Engineer: The target is the cyclic nucleotide-binding domain-containing protein from Bradyrhizobium, and the binder is a nanobody. Both are numbered sequentially along the chains shown here.

Target sequence: MFLFRRNGVGSSARLRSLRSLYRSFIEQNGPEARARRLLRDWLSPDQRAQFDDEGYFEVTGSHTGRRYRIHQGTMGNVLELDEERQPKTGWCFIPERPLAVGDVMLAQKIALETDEAAVLALAHRFSPRLPSLPRVVRRAY

Starting nanobody: QVQLQESGGGLVQAGGSLRLSCAVSGITFSRNIFYWYRQAPGKQRELVAIIFPSGLTAYADSAKGRFTISRDNTKNTVYLQMDNLKPEDTAVYYCNAVDFFEQYWGQGTQVTVSS

Here is the predicted structure of the unmutated complex.
């Protein structure tokens, strides 16, 4: 289930399952190193290559089939793509407690790929924009 | 080593402007998201603005229309232009990034807006 803040009551069984998963991750090494290693193990070969090359990887939403880029980060790091793979909507998840970066990104990947509608209901939606260029600068092209 | 160093804070009258800078070293600047956060006394730290490697930006509702985040890849510097400042903008402002799965924070720069 999700590691992100919720207003109101969440599913206790899913939270307990998620806590158990994270307990296992933490026990083996330092939290950041183990989280990074585990994320990479869960990435497909294509996702791993993309992450190494670009600093993000793409996932496909389980309900809608939409594409998302997950960048390195814990908040505001997920971009939903349009049909031409251009960013259209941003999604910000606020963790309920400090977590390793890799654990957050893995949770985002799993949630979007297995329970897309539920994870988006918890997220803050935002509209990313290109910065405006001054008209004069554009004419200097 | 990675360093994020904020500057440009200070005391300003309401309605005034400030430009914050975050000088960045030790990471691959062009591949990373950068954030500005702020924390007022007695409040939780809050996200103010985001800038993606592509140049895409996003803002908290309290900052929209007044604040502009930007980046200069030739100077490895992130900026926050703050216009029409209000007393409620008084806070310590922090630059933040994630690189190789590690969080990095600057030391913060104080912004104080007098009425």
């Amino acid at each position: 289930m999700f590691l992100f803040r919720r207003n109101g009551v969440g599913s206790s069984a899913r939270l307990r399952s998620l806590r158990s998963l994270y307990r296992s991750f933490i026990e083996q090494n330092g939290p950041e190193a183990r989280a990074r290693r585990l994320l990479r193990d869960w990435l497909s070969p294509d996702q791993r290559a993309q992450f190494d090359d670009e600093g993000y990887f793409e996932v496909t939403g389980s309900h809608t089939g939409r594409r998302y880029r997950i960048h390195q980060g814990t908040m505001g790091n997920v971009l939903e793509l349009d049909e031409e793979r251009q960013p259209k909507t941003g999604w910000c998840f606020i963790p309920e407690r400090p977590l390793a970066v890799g654990d957050v990104m893995l949770a985002q990947k799993i949630a979007l790929e297995t329970d897309e509608a539920a994870v988006l209901a918890l997220a803050h939606r935002f509209s990313p924009r290109l910065p405006s260029l001054p008209r004069v600068v554009r004419r200097a092209y | 080593q990675v360093q994020l160093q904020e500057s440009g804070g200070g005391l300003v009258q309401a309605g005034g402007s400030l430009r914050l800078s975050c000088a960045v070293s030790g990471i691959t600047f062009s591949r990373n998201i950068f954030y500005w956060y702020r924390q007022a006394p007695g409040k939780q730290r809050e996200l103010v603005a985001i800038i993606f490697p592509s140049g895409l930006t996003a803002y908290a509702d309290s900052a929209k229309g007044r604040f502009t985040i930007s980046r200069d890849n030739t100077k490895n510097t992130v900026y926050l232009q703050m216009d029409n400042l209000k007393p409620e903008d008084t806070a310590v402002y922090y630059c933040n990034a994630v690189d190789f799965f590690e969080q990095y924070w600057g030391q913060g720069t104080q912004v104080t807006v007098s009425s």

The structures and binding effects discussed here are all computed predictions; nothing has been measured in a laboratory.

Let's begin in the third binding loop, CDR3, with D99Y. It trades a small, negatively charged side chain for a large aromatic one. How does that mutant compare with the starting design?

Analyst: D99Y underperforms the starting design in silico, by a plain margin, so Asp99 stays. The contacts don't show why. Asp99 only grazes the target's Gln72, and Tyr99 does the same despite its extra size. What can be said is that the added aromatic bulk finds no new partner on the target, while the negative charge is gone.

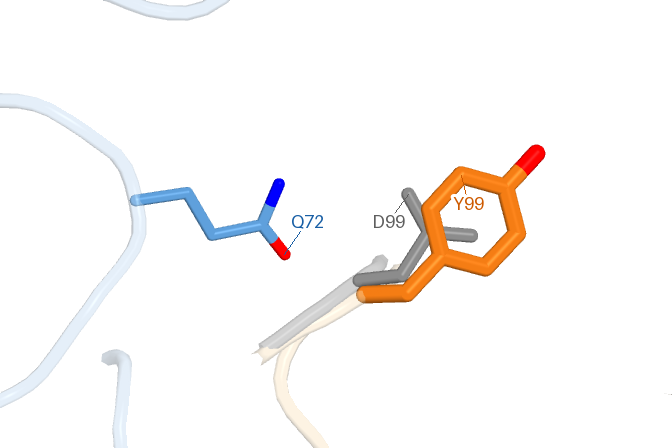
Close-up of D99Y, with the old side chain in gray, the new one in orange and the target's Gln72 in blue. Dashes in these pictures mark polar contacts in a single prediction; some don't hold up in repeat predictions, and the text doesn't count them.

Engineer: Next door is Phe100, also in CDR3. What does F100N do, replacing a large hydrophobic ring with a small polar side chain?

Analyst: F100N outperforms the starting design in silico, clearly though not dramatically, and is carried forward. The one listed contact at this position is a hydrogen bond from the binder's own backbone to the target's Gln72, and it is present before and after. Phe100's ring had no listed packing to lose, so a polar side chain probably suits this spot better than an exposed hydrophobic one. That is an inference, as the contacts themselves don't change.

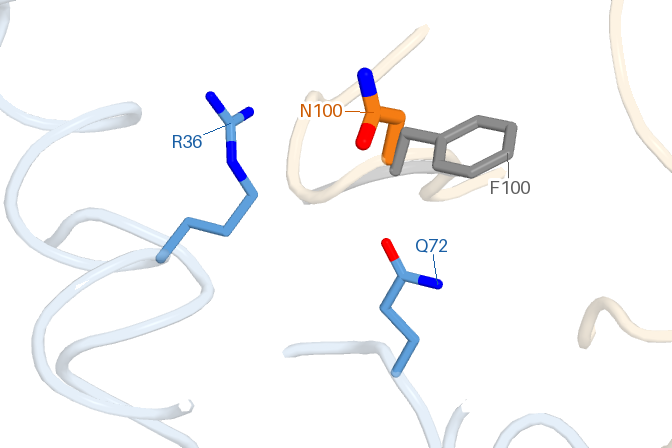
Close-up of F100N, with the target's Arg36 and Gln72.

Engineer: So the best design so far carries F100N. Moving to CDR1, what about I33L, which swaps one branched hydrophobic residue for another?

Analyst: I33L makes no real difference: the modelled interaction is about as strong as before, and Ile33 is kept. Isoleucine rests against the target's His71 and Asn77, and leucine covers the same two residues. Ile50 of the binder also picks up contact with the target's Gly76, without a visible benefit. The likely reason for the tie is that the two side chains are so alike in size and greasiness.

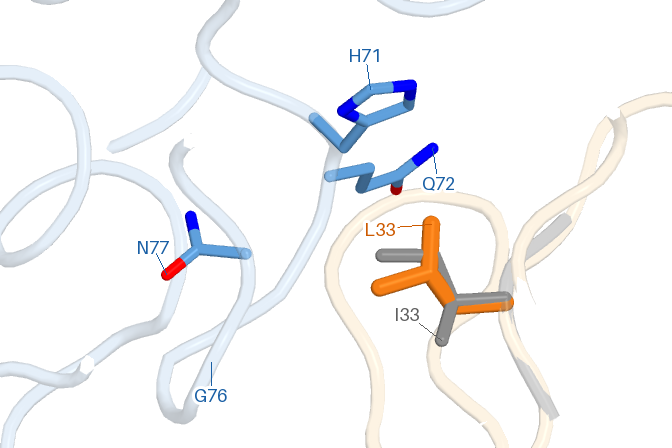
Close-up of I33L, with the target's His71, Gln72, Gly76 and Asn77.

Engineer: Now CDR2. F52V keeps the residue hydrophobic but removes the aromatic ring. Does the smaller side chain do the job?

Analyst: F52V is expected to reduce affinity, so Phe52 stays. The phenylalanine lies against the target's His71, Leu79 and Phe126; valine reaches only Leu79. The whole modelled binding position shifts too. Arg31 gives up a hydrogen bond to the backbone of the target's Asp52, and Thr57 loses its backbone-to-backbone bond with Arg129. A few new contacts appear elsewhere, but they evidently don't compensate. Valine is probably too small to fill the space left by the ring.

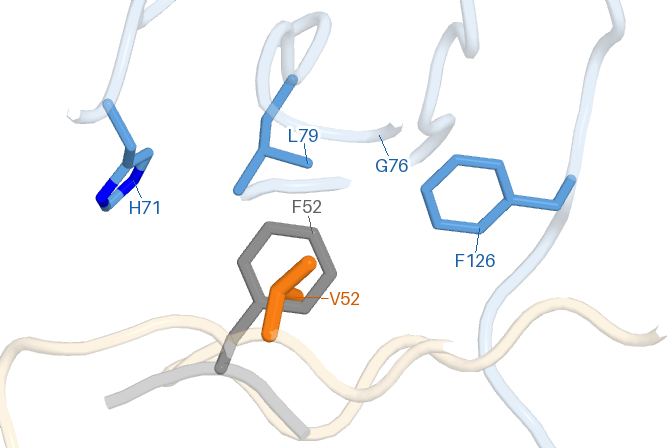
Close-up of F52V, with the target's His71, Gly76, Leu79 and Phe126.

Engineer: Back to position 99 in CDR3. D99T offers a side chain close to aspartate in size, but uncharged. How does it fare?

Analyst: D99T gives a weaker modelled interaction than the best design so far, and Asp99 remains. As with tyrosine, the contacts are silent: aspartate and threonine both just brush the target's Gln72. Since threonine is similar in bulk, size alone looks like a poor explanation. The missing negative charge is a possible one, though no listed contact shows what that charge does.

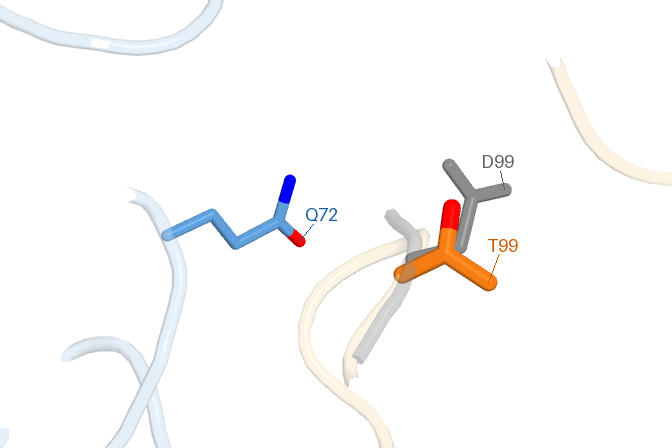
Close-up of D99T, with the target's Gln72.

Engineer: And position 52 again, this time with a charge: F52D?

Analyst: F52D is predicted to weaken binding severely, and it is not kept. Aspartate does no more than graze the target's Leu79, leaving His71 and Phe126 uncovered. The binding position shifts, and Leu56, a neighbor in CDR2, loses its packing against the target's Pro128, Arg129 and Leu130. The probable cause is that a small, charged side chain is a bad match for a surface that includes Leu79 and Phe126.

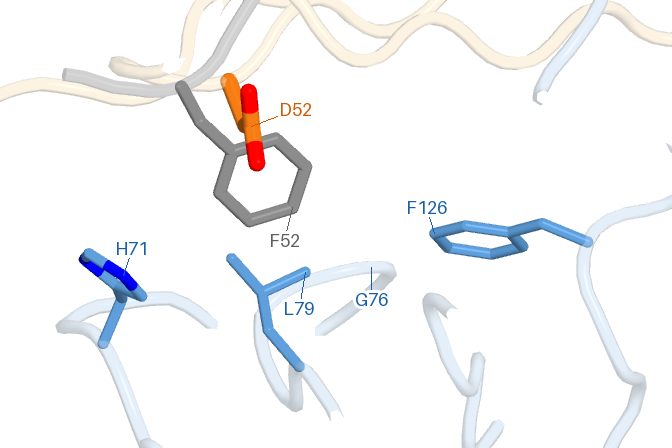
Close-up of F52D, with the target's His71, Gly76, Leu79 and Phe126.

Engineer: One residue along is Pro53. What happens with P53H, which puts a larger, polar ring in place of proline?

Analyst: P53H falls far below the best design so far in the predictions, so Pro53 stays. This is a useful warning against counting contacts. Proline barely meets the target's His71, whereas histidine gains packing against the target's Tyr56, and binder residues Tyr37 and Ile50 gain contacts as well. The only listed loss is Ile33's contact with the target's Asn77. That seems too little to account for so large a drop, so the cause remains open.

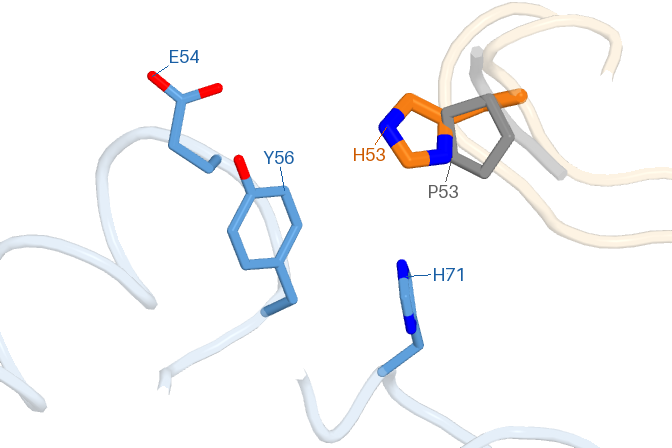
Close-up of P53H, with the target's Glu54, Tyr56 and His71.

Engineer: Then CDR3 once more: E102R reverses the charge at position 102. What is the effect?

Analyst: E102R is expected to enhance affinity, by a plain margin, and joins F100N in the best design so far. Glu102 sits against the target's Glu32, placing two negative charges close together. Arg102 still rests on Glu32, now with opposite charge, and its side chain also hydrogen-bonds to the backbone of the target's Glu27. Thr57 gains contact with the target's Pro131 too. Replacing repulsion with attraction is the likeliest reason for the improvement.

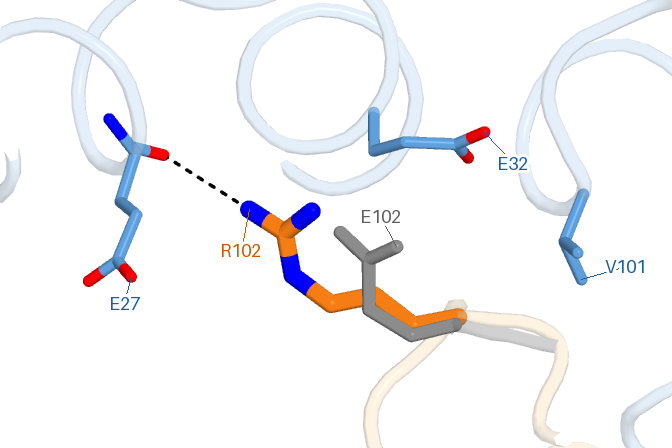
Close-up of E102R, with the target's Glu27, Glu32 and Val101.

Engineer: With F100N/E102R as the reference, consider Val98, at the start of CDR3. Can it become a histidine, V98H?

Analyst: V98H roughly ties with the best design so far, and valine is retained. Both side chains lie against the target's Gln72, Gly73 and Val101, which probably explains why so little changes. The mutant does lose the hydrogen bond between the binder's Gln103 and the target's Thr74, yet the prediction hardly moves. That bond may therefore matter less than it appears to.

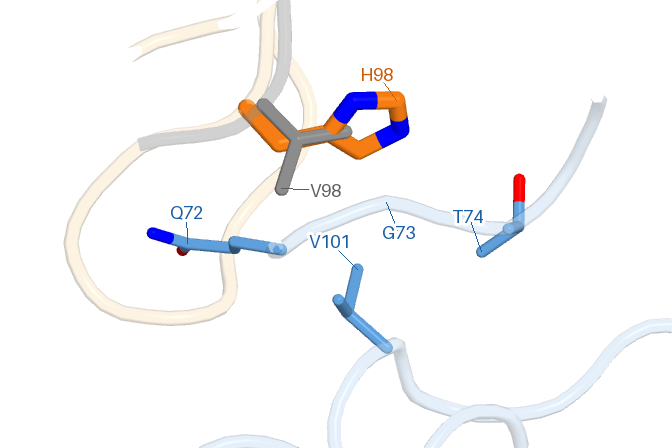
Close-up of V98H, with the target's Gln72, Gly73, Thr74 and Val101.

Engineer: Tyr35 is in CDR1. What does Y35E do, exchanging an aromatic side chain with a hydroxyl for a negatively charged one?

Analyst: Y35E underperforms in silico by a wide margin and is dropped. Tyr35's side chain hydrogen-bonds to the backbone of the target's Met75. Glutamate loses that bond and makes only marginal contact with Met75 and Gly76. Thr57 also comes away from Pro131, while Tyr37 of the binder gains contact with Met75. The lost hydrogen bond is the most direct explanation, although ring and charge change at the same time here.

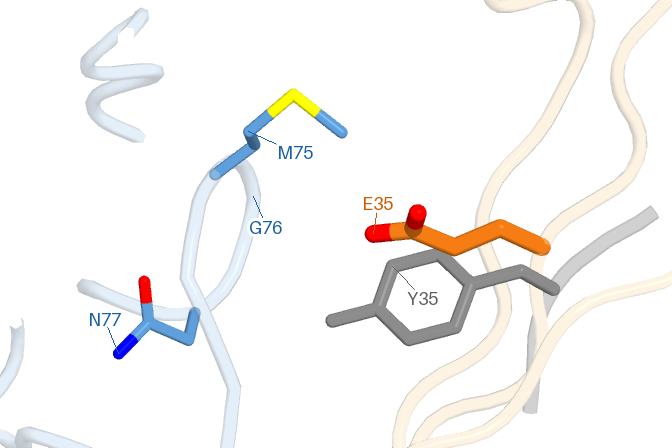
Close-up of Y35E, with the target's Met75, Gly76 and Asn77.

Engineer: Ala58 is a small residue in CDR2. Would A58L, with more hydrophobic surface, be an advantage?

Analyst: A58L weakens the modelled interaction, so alanine stays. Locally it looks attractive: alanine touches only the target's Phe126, while leucine reaches Phe126, Ser127 and Pro128. But the binding position shifts, and the neighbors pay for it. Phe52 loses Phe126, Leu56 loses Pro128, and Ile33 loses Asn77. The extra bulk is probably too much for this spot, displacing side chains that were already well placed.

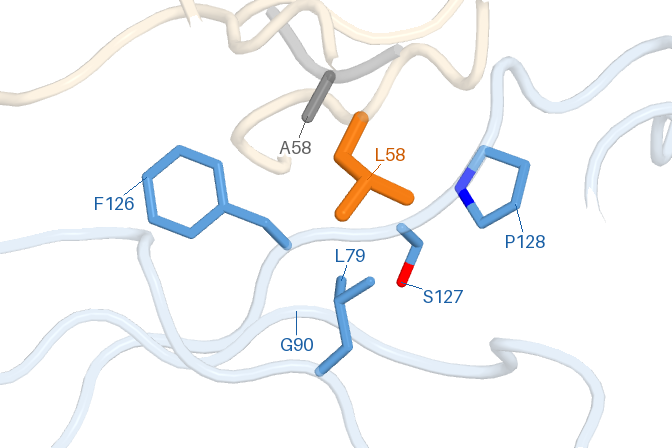
Close-up of A58L, with the target's Leu79, Gly90, Phe126, Ser127 and Pro128.

Engineer: Position 98 again, with V98L. It stays hydrophobic and is only slightly larger than valine. Is it tolerated?

Analyst: V98L is predicted to bind far less well, and Val98 is kept. Leucine still rests on the target's Gly73 and Val101 but gives up Gln72. The hydrogen bond from Gln103 to Thr74 disappears as well, but the histidine mutant lost the same bond and held level, so that alone can't explain the drop. Leucine's shape may simply fit less well here; the contacts offer only that modest hint.

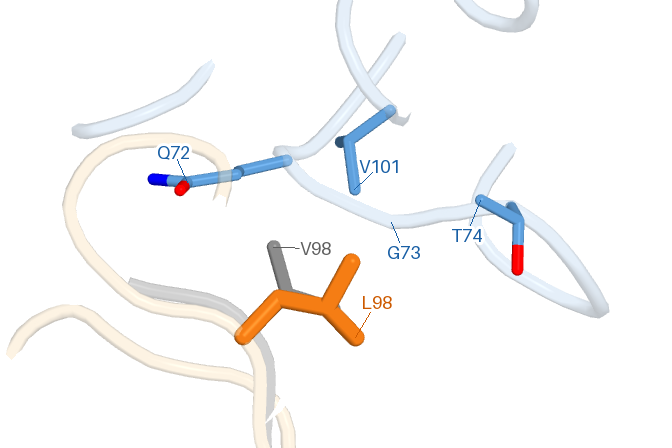
Close-up of V98L, with the target's Gln72, Gly73, Thr74 and Val101.

Engineer: What about Leu56 in CDR2? L56S replaces a sizeable hydrophobic side chain with a small polar one.

Analyst: L56S causes a large predicted loss, and leucine stays. Leu56 packs against a run of target residues: Pro87, Pro128, Arg129 and Leu130. Serine stays near them but makes only faint contact. Thr57's contact with Pro131 and the Gln103 hydrogen bond to Thr74 go too. The main reason is probably that serine is too small and too polar to cover this largely hydrophobic patch.

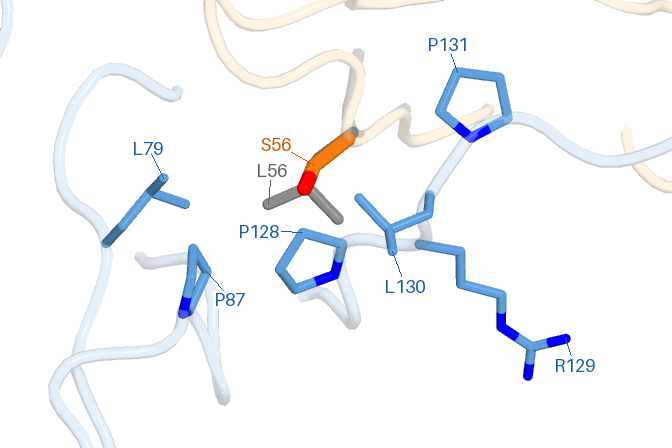
Close-up of L56S, with the target's Leu79, Pro87, Pro128, Arg129, Leu130 and Pro131.

Engineer: At position 99, D99Q is polar like aspartate, but longer and neutral. Does that work?

Analyst: D99Q comes out much weaker than the best design so far, and aspartate remains. Its own contact is unchanged, a light touch on the target's Gln72, while Thr57 loses Pro131 some distance away. Tyrosine, threonine and glutamine now all fall short, despite their different sizes. What they share is the loss of the negative charge, so that charge may be what counts, even though no contact confirms it.

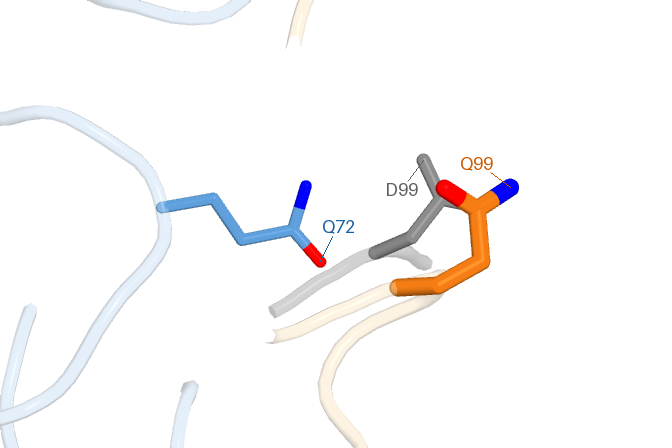
Close-up of D99Q, with the target's Gln72.

Engineer: Position 102 now holds the arginine from E102R. What does R102P do to it?

Analyst: R102P is expected to reduce affinity by a plain margin, so Arg102 is kept. Proline loses the hydrogen bond to the backbone of Glu27 and barely meets Glu32. Elsewhere there are gains, including a hydrogen bond from Asn100's backbone to the target's Arg36, and losses at Thr57 and Gln103. The simplest reading is that proline has neither the positive charge nor the reach to serve this acidic area.

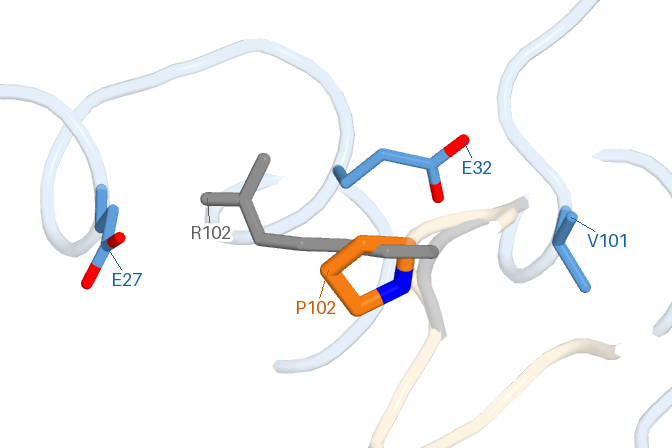
Close-up of R102P, with the target's Glu27, Glu32 and Val101.

Engineer: Aspartate was tried at position 52. What about the opposite charge, F52K?

Analyst: F52K sits far below the best design so far in the predictions, and Phe52 stays. The modelling doesn't settle on a trustworthy placement for this mutant, so there are no new contacts to interpret. What is known is what phenylalanine provides: cover for the target's His71, Leu79 and Phe126. A flexible, charged lysine is probably a poor substitute on that surface.

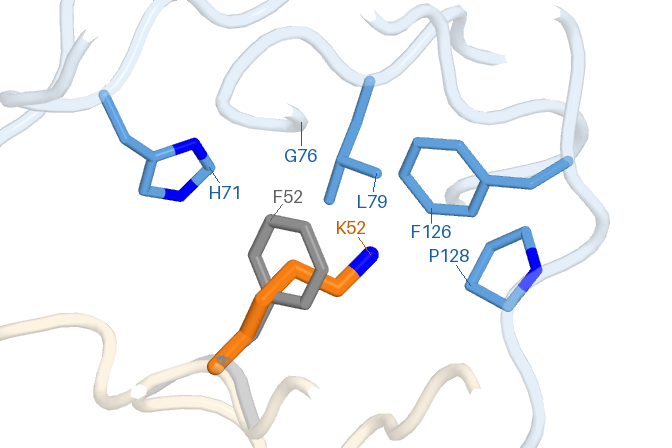
Close-up of F52K, laid onto the earlier design's binding position, with the target's His71, Gly76, Leu79, Phe126 and Pro128.

Engineer: Then a hydrophobic option larger than valine: F52L?

Analyst: F52L also brings a large predicted loss and is not carried forward. Leucine keeps Leu79 and Phe126 but misses His71. Around it, Leu56 loses Leu130, and Thr57 loses both its side-chain hydrogen bond to the backbone of Arg129 and its contact with Pro131. Being hydrophobic is evidently not enough; the breadth of the aromatic ring seems to be needed.

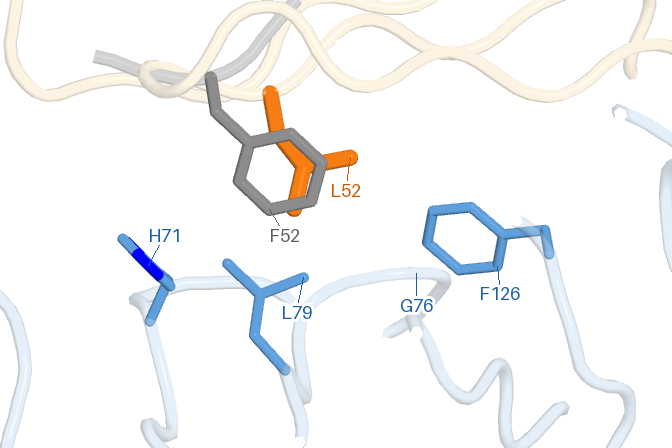
Close-up of F52L, with the target's His71, Gly76, Leu79 and Phe126.

Engineer: Finally for Tyr35, Y35F keeps the ring and removes only the hydroxyl. How much does that matter?

Analyst: Y35F weakens the modelled interaction greatly, so tyrosine stays. Phenylalanine can't make the side-chain hydrogen bond to the backbone of Met75 and only skims that residue. Gln103 also loses its bond to Thr74, while Ile50 gains contact with Phe126. Because the hydroxyl is the only thing removed, its hydrogen bond is the likely key to this position.

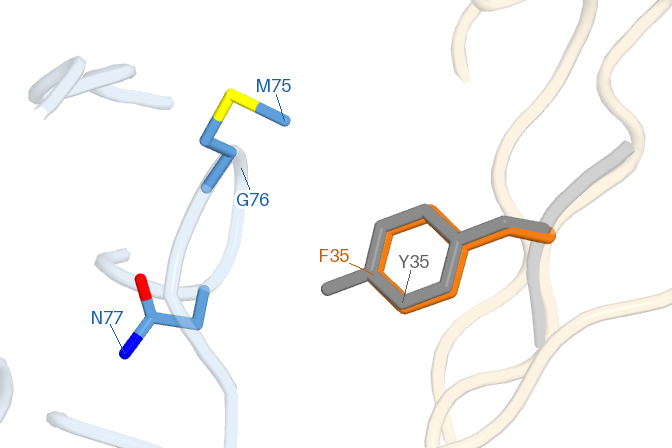
Close-up of Y35F, with the target's Met75, Gly76 and Asn77.

Engineer: Which design stands at the end, and how does it compare with the start?

Analyst: The overall best is F100N/E102R, predicted to bind far better than the starting design, with moderate confidence in its modelled interface. In this final model, Asn100 also hydrogen-bonds to the target's Arg36, which may help explain why asparagine suits that position.

Final nanobody: QVQLQESGGGLVQAGGSLRLSCAVSGITFSRNIFYWYRQAPGKQRELVAIIFPSGLTAYADSAKGRFTISRDNTKNTVYLQMDNLKPEDTAVYYCNAVDNFRQYWGQGTQVTVSS

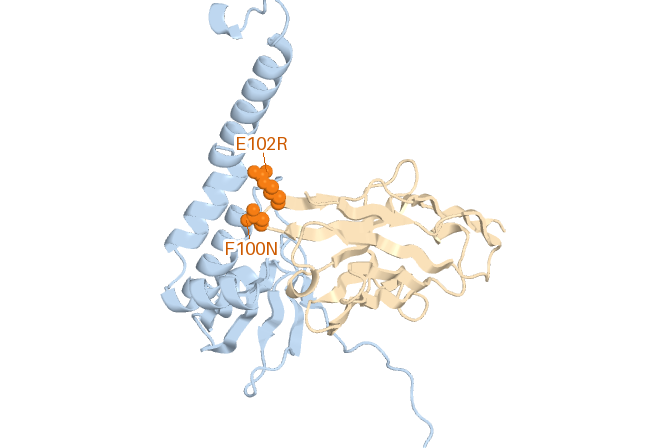
The whole final complex, with the target in pale blue, the binder in pale orange and the side chains that differ from the start as orange spheres.

Engineer: What, then, does this target want from a binder?

Analyst: The predictions favor hydrophobic side chains of the right size in CDR2. Position 52 wants phenylalanine against His71, Leu79 and Phe126; valine, leucine, aspartate and lysine all fall short. Position 56 wants leucine over Pro87, Pro128, Arg129 and Leu130, not a small polar serine. Position 58 favors small alanine over leucine, and Pro53 is better left alone than changed to histidine, for reasons that stay unclear.

In CDR1, position 35 needs tyrosine's hydroxyl to reach the backbone of Met75, while position 33 accepts isoleucine or leucine.

In CDR3, position 102 favors a positive charge beside Glu27 and Glu32; glutamate and proline both do worse there. Position 100 favors polar asparagine over phenylalanine. Position 98 accepts valine or histidine but not leucine, and position 99 favors aspartate over every neutral replacement tried, perhaps because of its charge. Phe101 is untested, but it packs against Arg36, Leu39, Phe51, Val101, Gly102 and Met105, so it is a sensible residue to preserve.

The things to avoid are charge or lost bulk at position 52, negative charge near Glu32, and added bulk where the fit is already close. A new contact is no guarantee either: P53H and A58L both gain some and are still predicted to bind less well.